Interviewer: What is the target, and where does the binder sit?

Designer: It is a sigma-70 family RNA polymerase sigma factor from Clostridium paraputrificum, possibly just one domain of it. The site is a mostly helical surface of tyrosines and aliphatic side chains, interspersed with lysines. A 64-residue minibinder lays two helices across it. All structures and binding effects described here come from computation, not measurement.

Interviewer: Here is the target sequence: MKLSELIYNAKNGDNICMEKLISKFSPLIIKYSNKFSDSLDAKSELTLCFIKIIKAIPFNSSRFLEDKYLISYINTSIKRAYYALIKKDYMYINSNIFVASGEDFNNFTFKDNSNLIFTDLLKCLSSKESLIITMHYLYMYKDTDIAKKLNISRQNVCVTKKRALNKLKAYIS

And the starting binder: SMSLEELRREFREALKEFIELIEELNESDDEDEMDELIRELFRVESRLKRIFSAIIDVLMEQNQ

Here is the predicted structure of the unmutated complex.
Amino acid sequence: MKLSELIYNAKNGDNICMEKLISKFSPLIIKYSNKFSDSLDAKSELTLCFIKIIKAIPFNSSRFLEDKYLISYINTSIKRAYYALIKKDYMYINSNIFVASGEDFNNFTFKDNSNLIFTDLLKCLSSKESLIITMHYLYMYKDTDIAKKLNISRQNVCVTKKRALNKLKAYIS
Amino acid sequence: SMSLEELRREFREALKEFIELIEELNESDDEDEMDELIRELFRVESRLKRIFSAIIDVLMEQNQ
């Protein structure tokens, strides 16, 4: 079956033709998805983008009479979807990064719904342990300031730091 | 080996670079520029990971 026929049928609700199209372009979708830390989530997102690309192809253009121009259009569209998705992911990461410049960090919040590379290193810690370790050792907060911000005793901060360091040592081993 | 203060400074510098690269990527429409920025982002991510690991190593030594 010609590529143009597959696309026409898929646009008109033929799910078998859409599945054949997804299978045909799957190697390219996988190639781009592997550039993400959560490649399975990225594959799902890019597959949804692919379906939208197929449904949006403007068949009123004479350039789509030949399969090579359709393939080129689809490949370019998948690449553009990849750039949009990776920009979105980095912008999300950026919104969850604590700024470590100077002492102007006023509101400290640990957000855990991103694929931040350094949060992977802290996975062995509880949320409280990760927060205290990050505040003290990376952002230079004093124990008394951490205690005040978290509404716990300074002794609790010290014990929590020691427990966190022991967990990190075991994790790195 | 670097001191903890030096490692914290290196981490902050790398993090600033990371944030700046993300902003540049978001503003770019040129495919060759975007590919280069993505490659630089991967490199800086790796550097951040190495510095953080070194910070943990120093903290482990001080906790002995």

What does L15N do in the binder's first helix?

Designer: Predicted binding is reduced, so leucine stays. L15 rests against target I97, whereas the asparagine mutant has no reliably modelled placement. A polar amide may suit that spot poorly, but this doesn't establish that leucine is required.

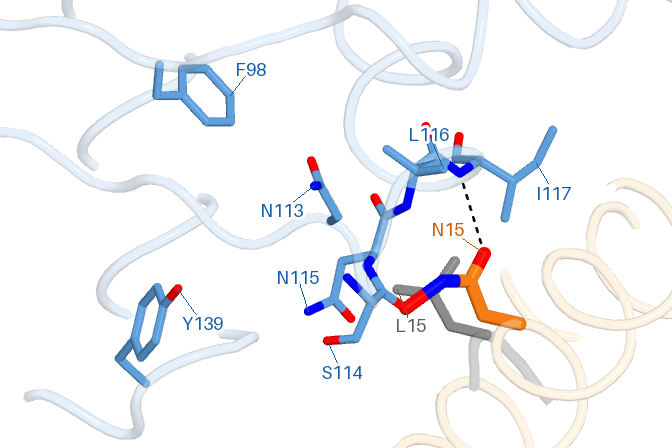
L15N near target I117 and Y139, with the old side chain gray, the new one orange and target residues blue. The close-ups each come from a single predicted structure, whose polar contacts are dashed; the text follows the consensus of the predictions, so the two can differ.

Interviewer: And L41E, in the second helix?

Designer: It ranks far lower. Binder L41 lies against target Y90, and with glutamate the complex becomes uncertain. A likely cost is putting a charge where a hydrocarbon side chain covers an aromatic ring.

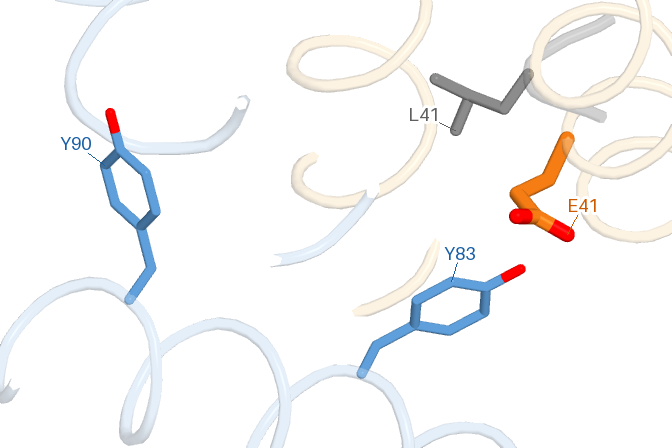
L41E with target Y83 and Y90.

Interviewer: How does K49W/M60W fare?

Designer: This mutant ranks lower. In the second helix, K49 meets target I117 and L121, while M60 meets target L165 and K169. The tryptophans leave no dependable binding arrangement. Their bulk may be hard to accommodate, though I can't blame either individually.

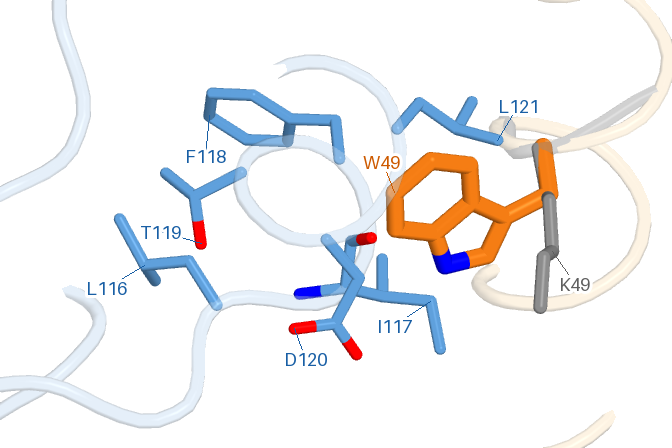
K49W laid onto the earlier pose, near target I117, F118 and L121.

Interviewer: What about E23L/L25Y in the first helix?

Designer: Predicted binding is greatly reduced. E23 only grazes target N94, while L25 nestles against target K87 and Y90. The mutant's placement is unresolved, so crowding by tyrosine and the loss of a surface charge are both just possibilities.

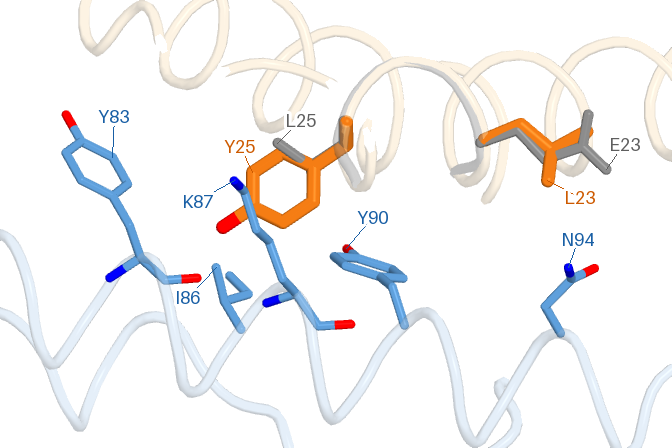
E23L/L25Y overlaid on the earlier pose, with target K87, Y90 and N94.

Interviewer: What happens with F42K/F52Y in the second helix?

Designer: Predicted binding is improved, and this becomes the working design. F42 hardly reaches target K35 and Y90, but K42 lies along K35 and hydrogen-bonds to its backbone. Y52 keeps phenylalanine's contacts with target L121, L122 and L138 and adds F118. Elsewhere, binder E45 loses its hydrogen bond to target Y90, and binder K49 leaves target I117. A flexible hydrogen-bond donor and fuller aromatic packing could each help, but their effects aren't separated.

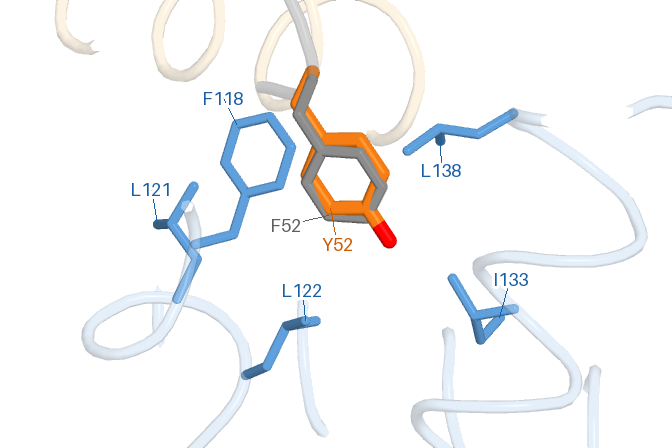
F52Y among target F118, L121, L122 and L138.

Interviewer: From that design, what does R12E/D35H give?

Designer: A far lower ranking. R12, in the first helix, just brushes target M140. D35, in the second, sits against target Y83 and hydrogen-bonds to it. No trustworthy complex emerges for the mutant. Either the charge reversal or a bulkier ring beside Y83 could be responsible.

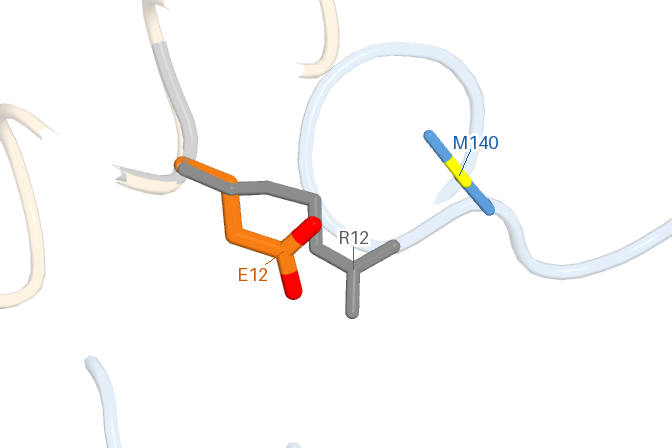
R12E superimposed on the earlier pose, beside target M140.

Interviewer: And D35N alone?

Designer: Predicted binding is reduced. Asparagine keeps both the hydrogen bond and the packing with target Y83, so the contacts don't explain the drop. Since the two side chains are similar in shape, aspartate's negative charge may matter.

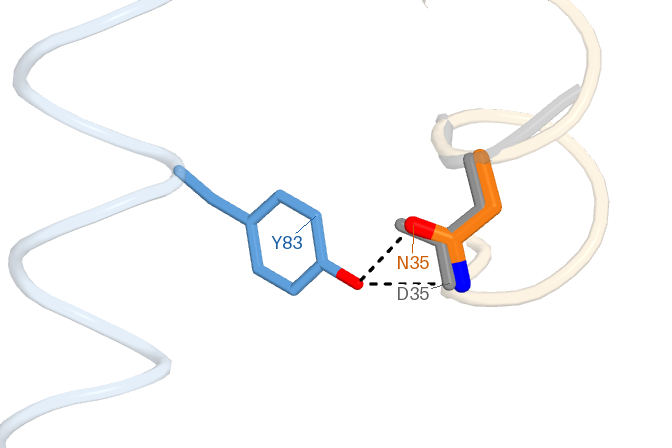
D35N beside target Y83, with the old binder laid onto the new pose.

Interviewer: Where does L25F rank?

Designer: Lower than the working design. Phenylalanine retains leucine's contacts with target K87 and Y90, reaches I86, and makes a backbone hydrogen bond to K87. But the binder shifts: its D29 gains a salt bridge with target R80, while its Y52 loses target F118. I infer that fitting the larger ring disturbs packing farther along the interface.

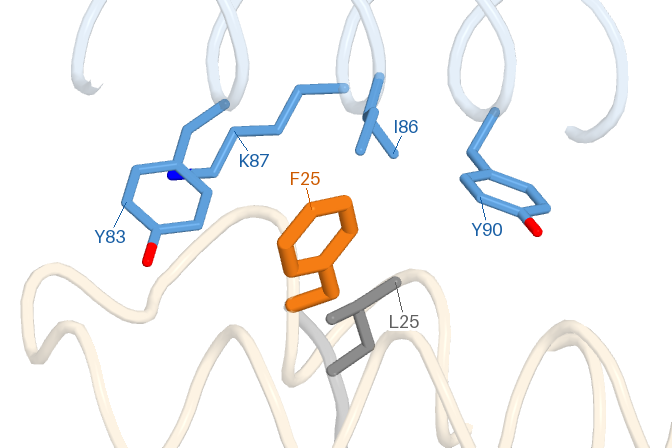
L25F with target I86, K87 and Y90.

Interviewer: What comes of I19A/M60I?

Designer: It ranks higher, and both changes carry forward. Binder position 19, in the first helix, only skims target N94 with either side chain. In the working design M60 touches target K169, and I60 touches L165 as well. Compact hydrophobic packing may help, as may alanine's preference for helices, but neither change can claim the gain alone.

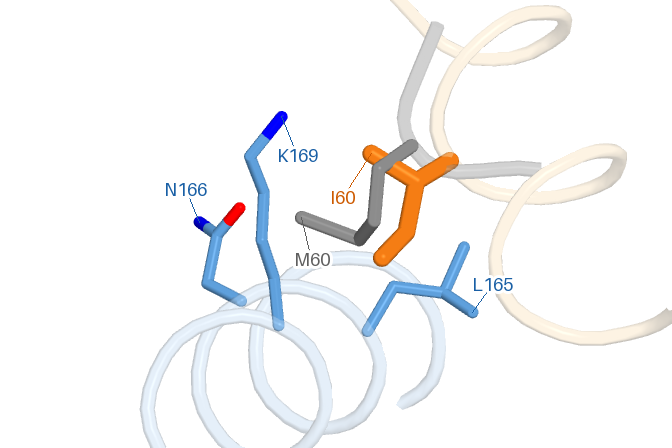
M60I near target L165, N166 and K169.

Interviewer: How about A19H/L41W?

Designer: Predicted binding is sharply reduced. A19 has only glancing contact with target N94, and L41 leans on target Y90. The mutant cannot be placed with confidence. Both side chains grow, so crowding is plausible at either position.

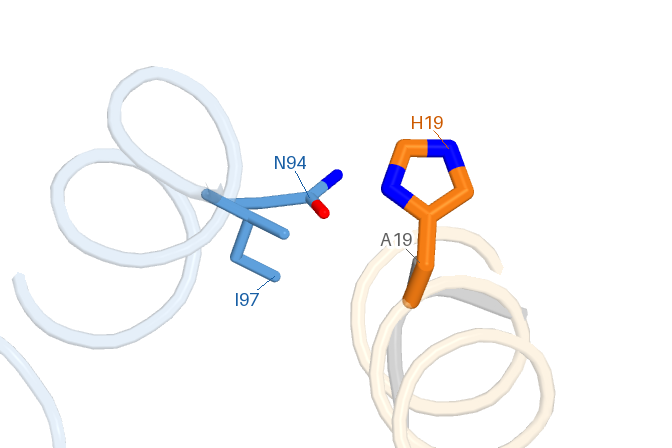
A19H laid onto the earlier pose, near target N94 and I97.

Interviewer: And L25K/L48V?

Designer: That pair ranks far lower. L25 contacts target K87, and L48, in the second helix, contacts target I117 and F118. Lysine could repel K87, and the shorter valine could leave a hydrophobic gap. Without a credible model of the mutant complex, both ideas remain tentative.

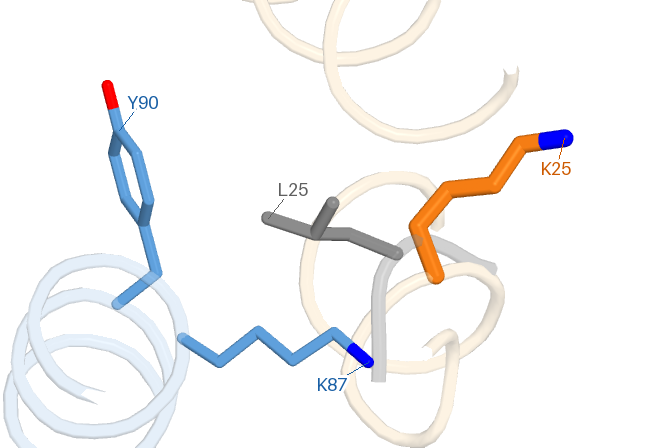
L25K overlaid on the earlier pose, with target K87 and Y90.

Interviewer: What is the effect of I22V?

Designer: Predicted binding is improved, so valine joins the working design. This first-helix position touches target Y90, M91 and N94 both before and after. The gains lie elsewhere: binder F18, E45 and Y52 pick up packing with target N94, Y90 and L122, respectively. Trimming one carbon may let the helices settle more snugly.

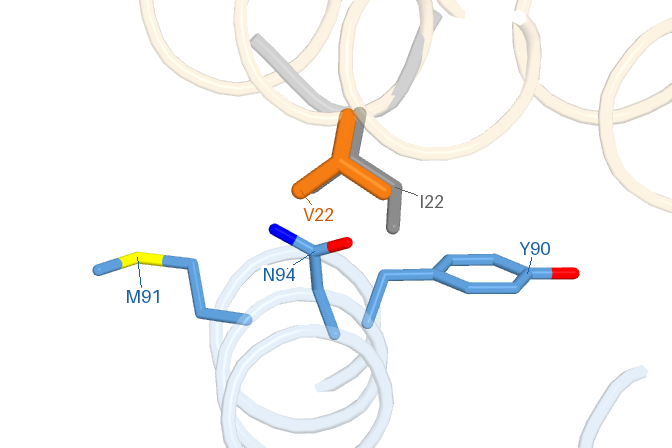
I22V with target Y90, M91 and N94.

Interviewer: What does L15S do?

Designer: Predicted binding is essentially unchanged, and leucine is retained. L15 now contacts target I97 and Y139, while serine scarcely reaches I97. Binder F18 loses target I117, and binder E45 trades packing on target Y90 for a hydrogen bond to target S37. Polarity alone therefore can't explain the asparagine result; side-chain shape or the intervening changes may matter.

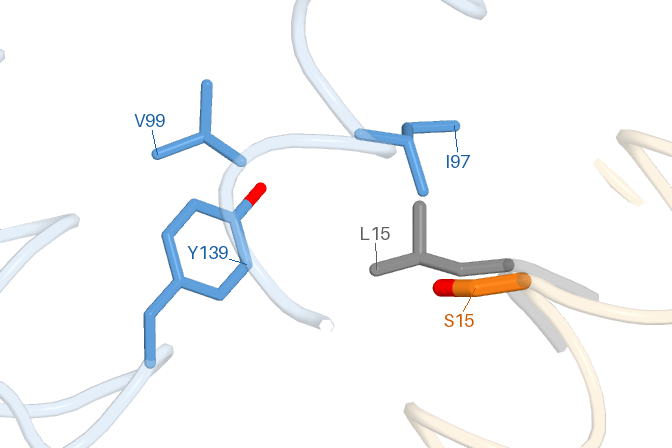
L15S near target I97, V99 and Y139.

Interviewer: And L15M?

Designer: It ranks about level, so the working design stands. Methionine keeps target I97 but not Y139, and binder E45 comes off target Y90. Those particular contacts appear dispensable in this setting.

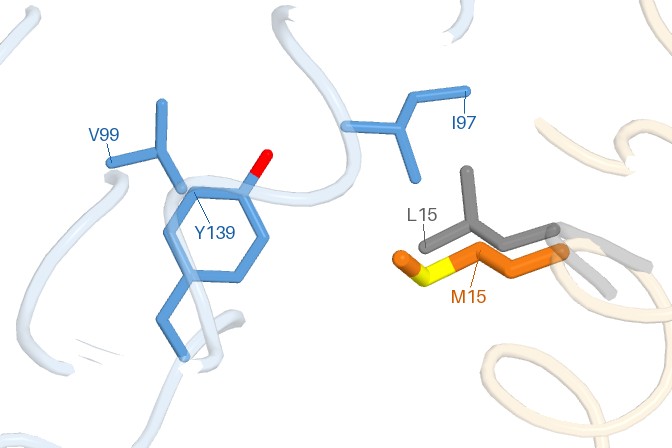
L15M beside target I97, V99 and Y139.

Interviewer: How does R12Q/L25M compare?

Designer: It ranks lower. Q12 packs against target Y139, where arginine only brushes Y139 and M140. M25 keeps target K87 and adds Y90, and binder M34 also gains K87. These added contacts don't account for the decline. Losing arginine's charge or immobilizing a flexible methionine might carry a cost.

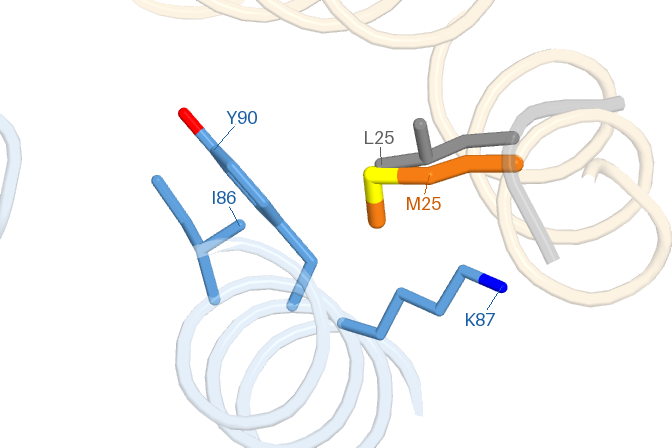
L25M with target I86, K87 and Y90.

Interviewer: What about I60T?

Designer: Predicted binding is about the same, and isoleucine stays. I60 rests on target L168 and K169, whereas the smaller, polar threonine has no persistent partner. Binder F18 loses target I117, and binder Y52 loses target L122 and a hydrogen bond to target T134. This suggests that packing at position 60 isn't essential.

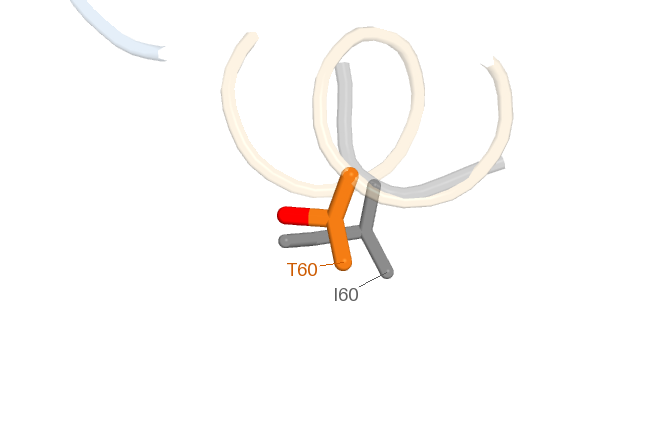
I60T with the old binder laid onto the new pose and no target residue close enough to be drawn.

Interviewer: Which design is best overall?

Designer: The one carrying I19A/I22V/F42K/F52Y/M60I. It ranks far higher than the start, and its interface is confidently predicted. Its sequence is: SMSLEELRREFREALKEFAELVEELNESDDEDEMDELIRELKRVESRLKRIYSAIIDVLIEQNQ

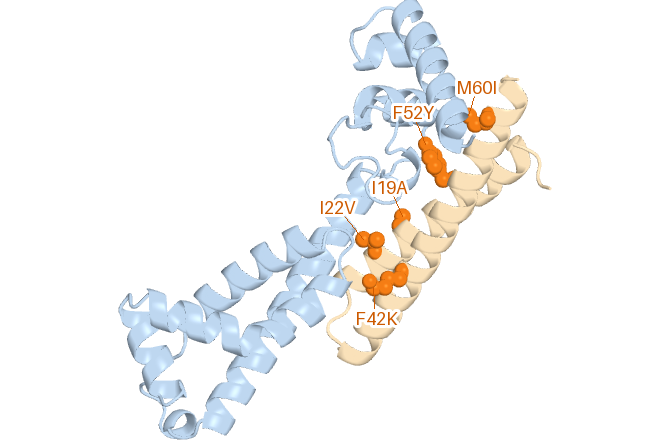
The final complex, with the target pale blue, the binder pale orange and side chains that differ from the start as orange spheres.

Interviewer: So what does this target want from a binder?

Designer: The predictions favor well-fitted hydrophobic packing with a few polar anchors. Along target K87, Y90 and M91, that means modest aliphatic side chains: binder V22, L25 and L41, beside the aromatic F18. The target patch of F118, L121, L122 and L138 takes binder F11, L48 and Y52, with the tyrosine also hydrogen-bonding to target T134.

For polar contacts, they favor aspartate over asparagine at binder position 35, facing target Y83. Binder K42, which arrives together with Y52, bonds to the backbone of target K35. Binder D29 and E31 form salt bridges with target K87 and K79, though neither is varied. Binder position 15 tolerates serine or methionine in the final design, and position 60 tolerates threonine.

The clearest things to avoid are glutamate at binder position 41, phenylalanine at 25 and, at least in the starting design, asparagine at 15. Every mutant replacing L25 or introducing tryptophan ranks lower, although most carry a second change. Extra contacts alone don't ensure better predicted binding, and a slightly smaller side chain can serve the whole interface better.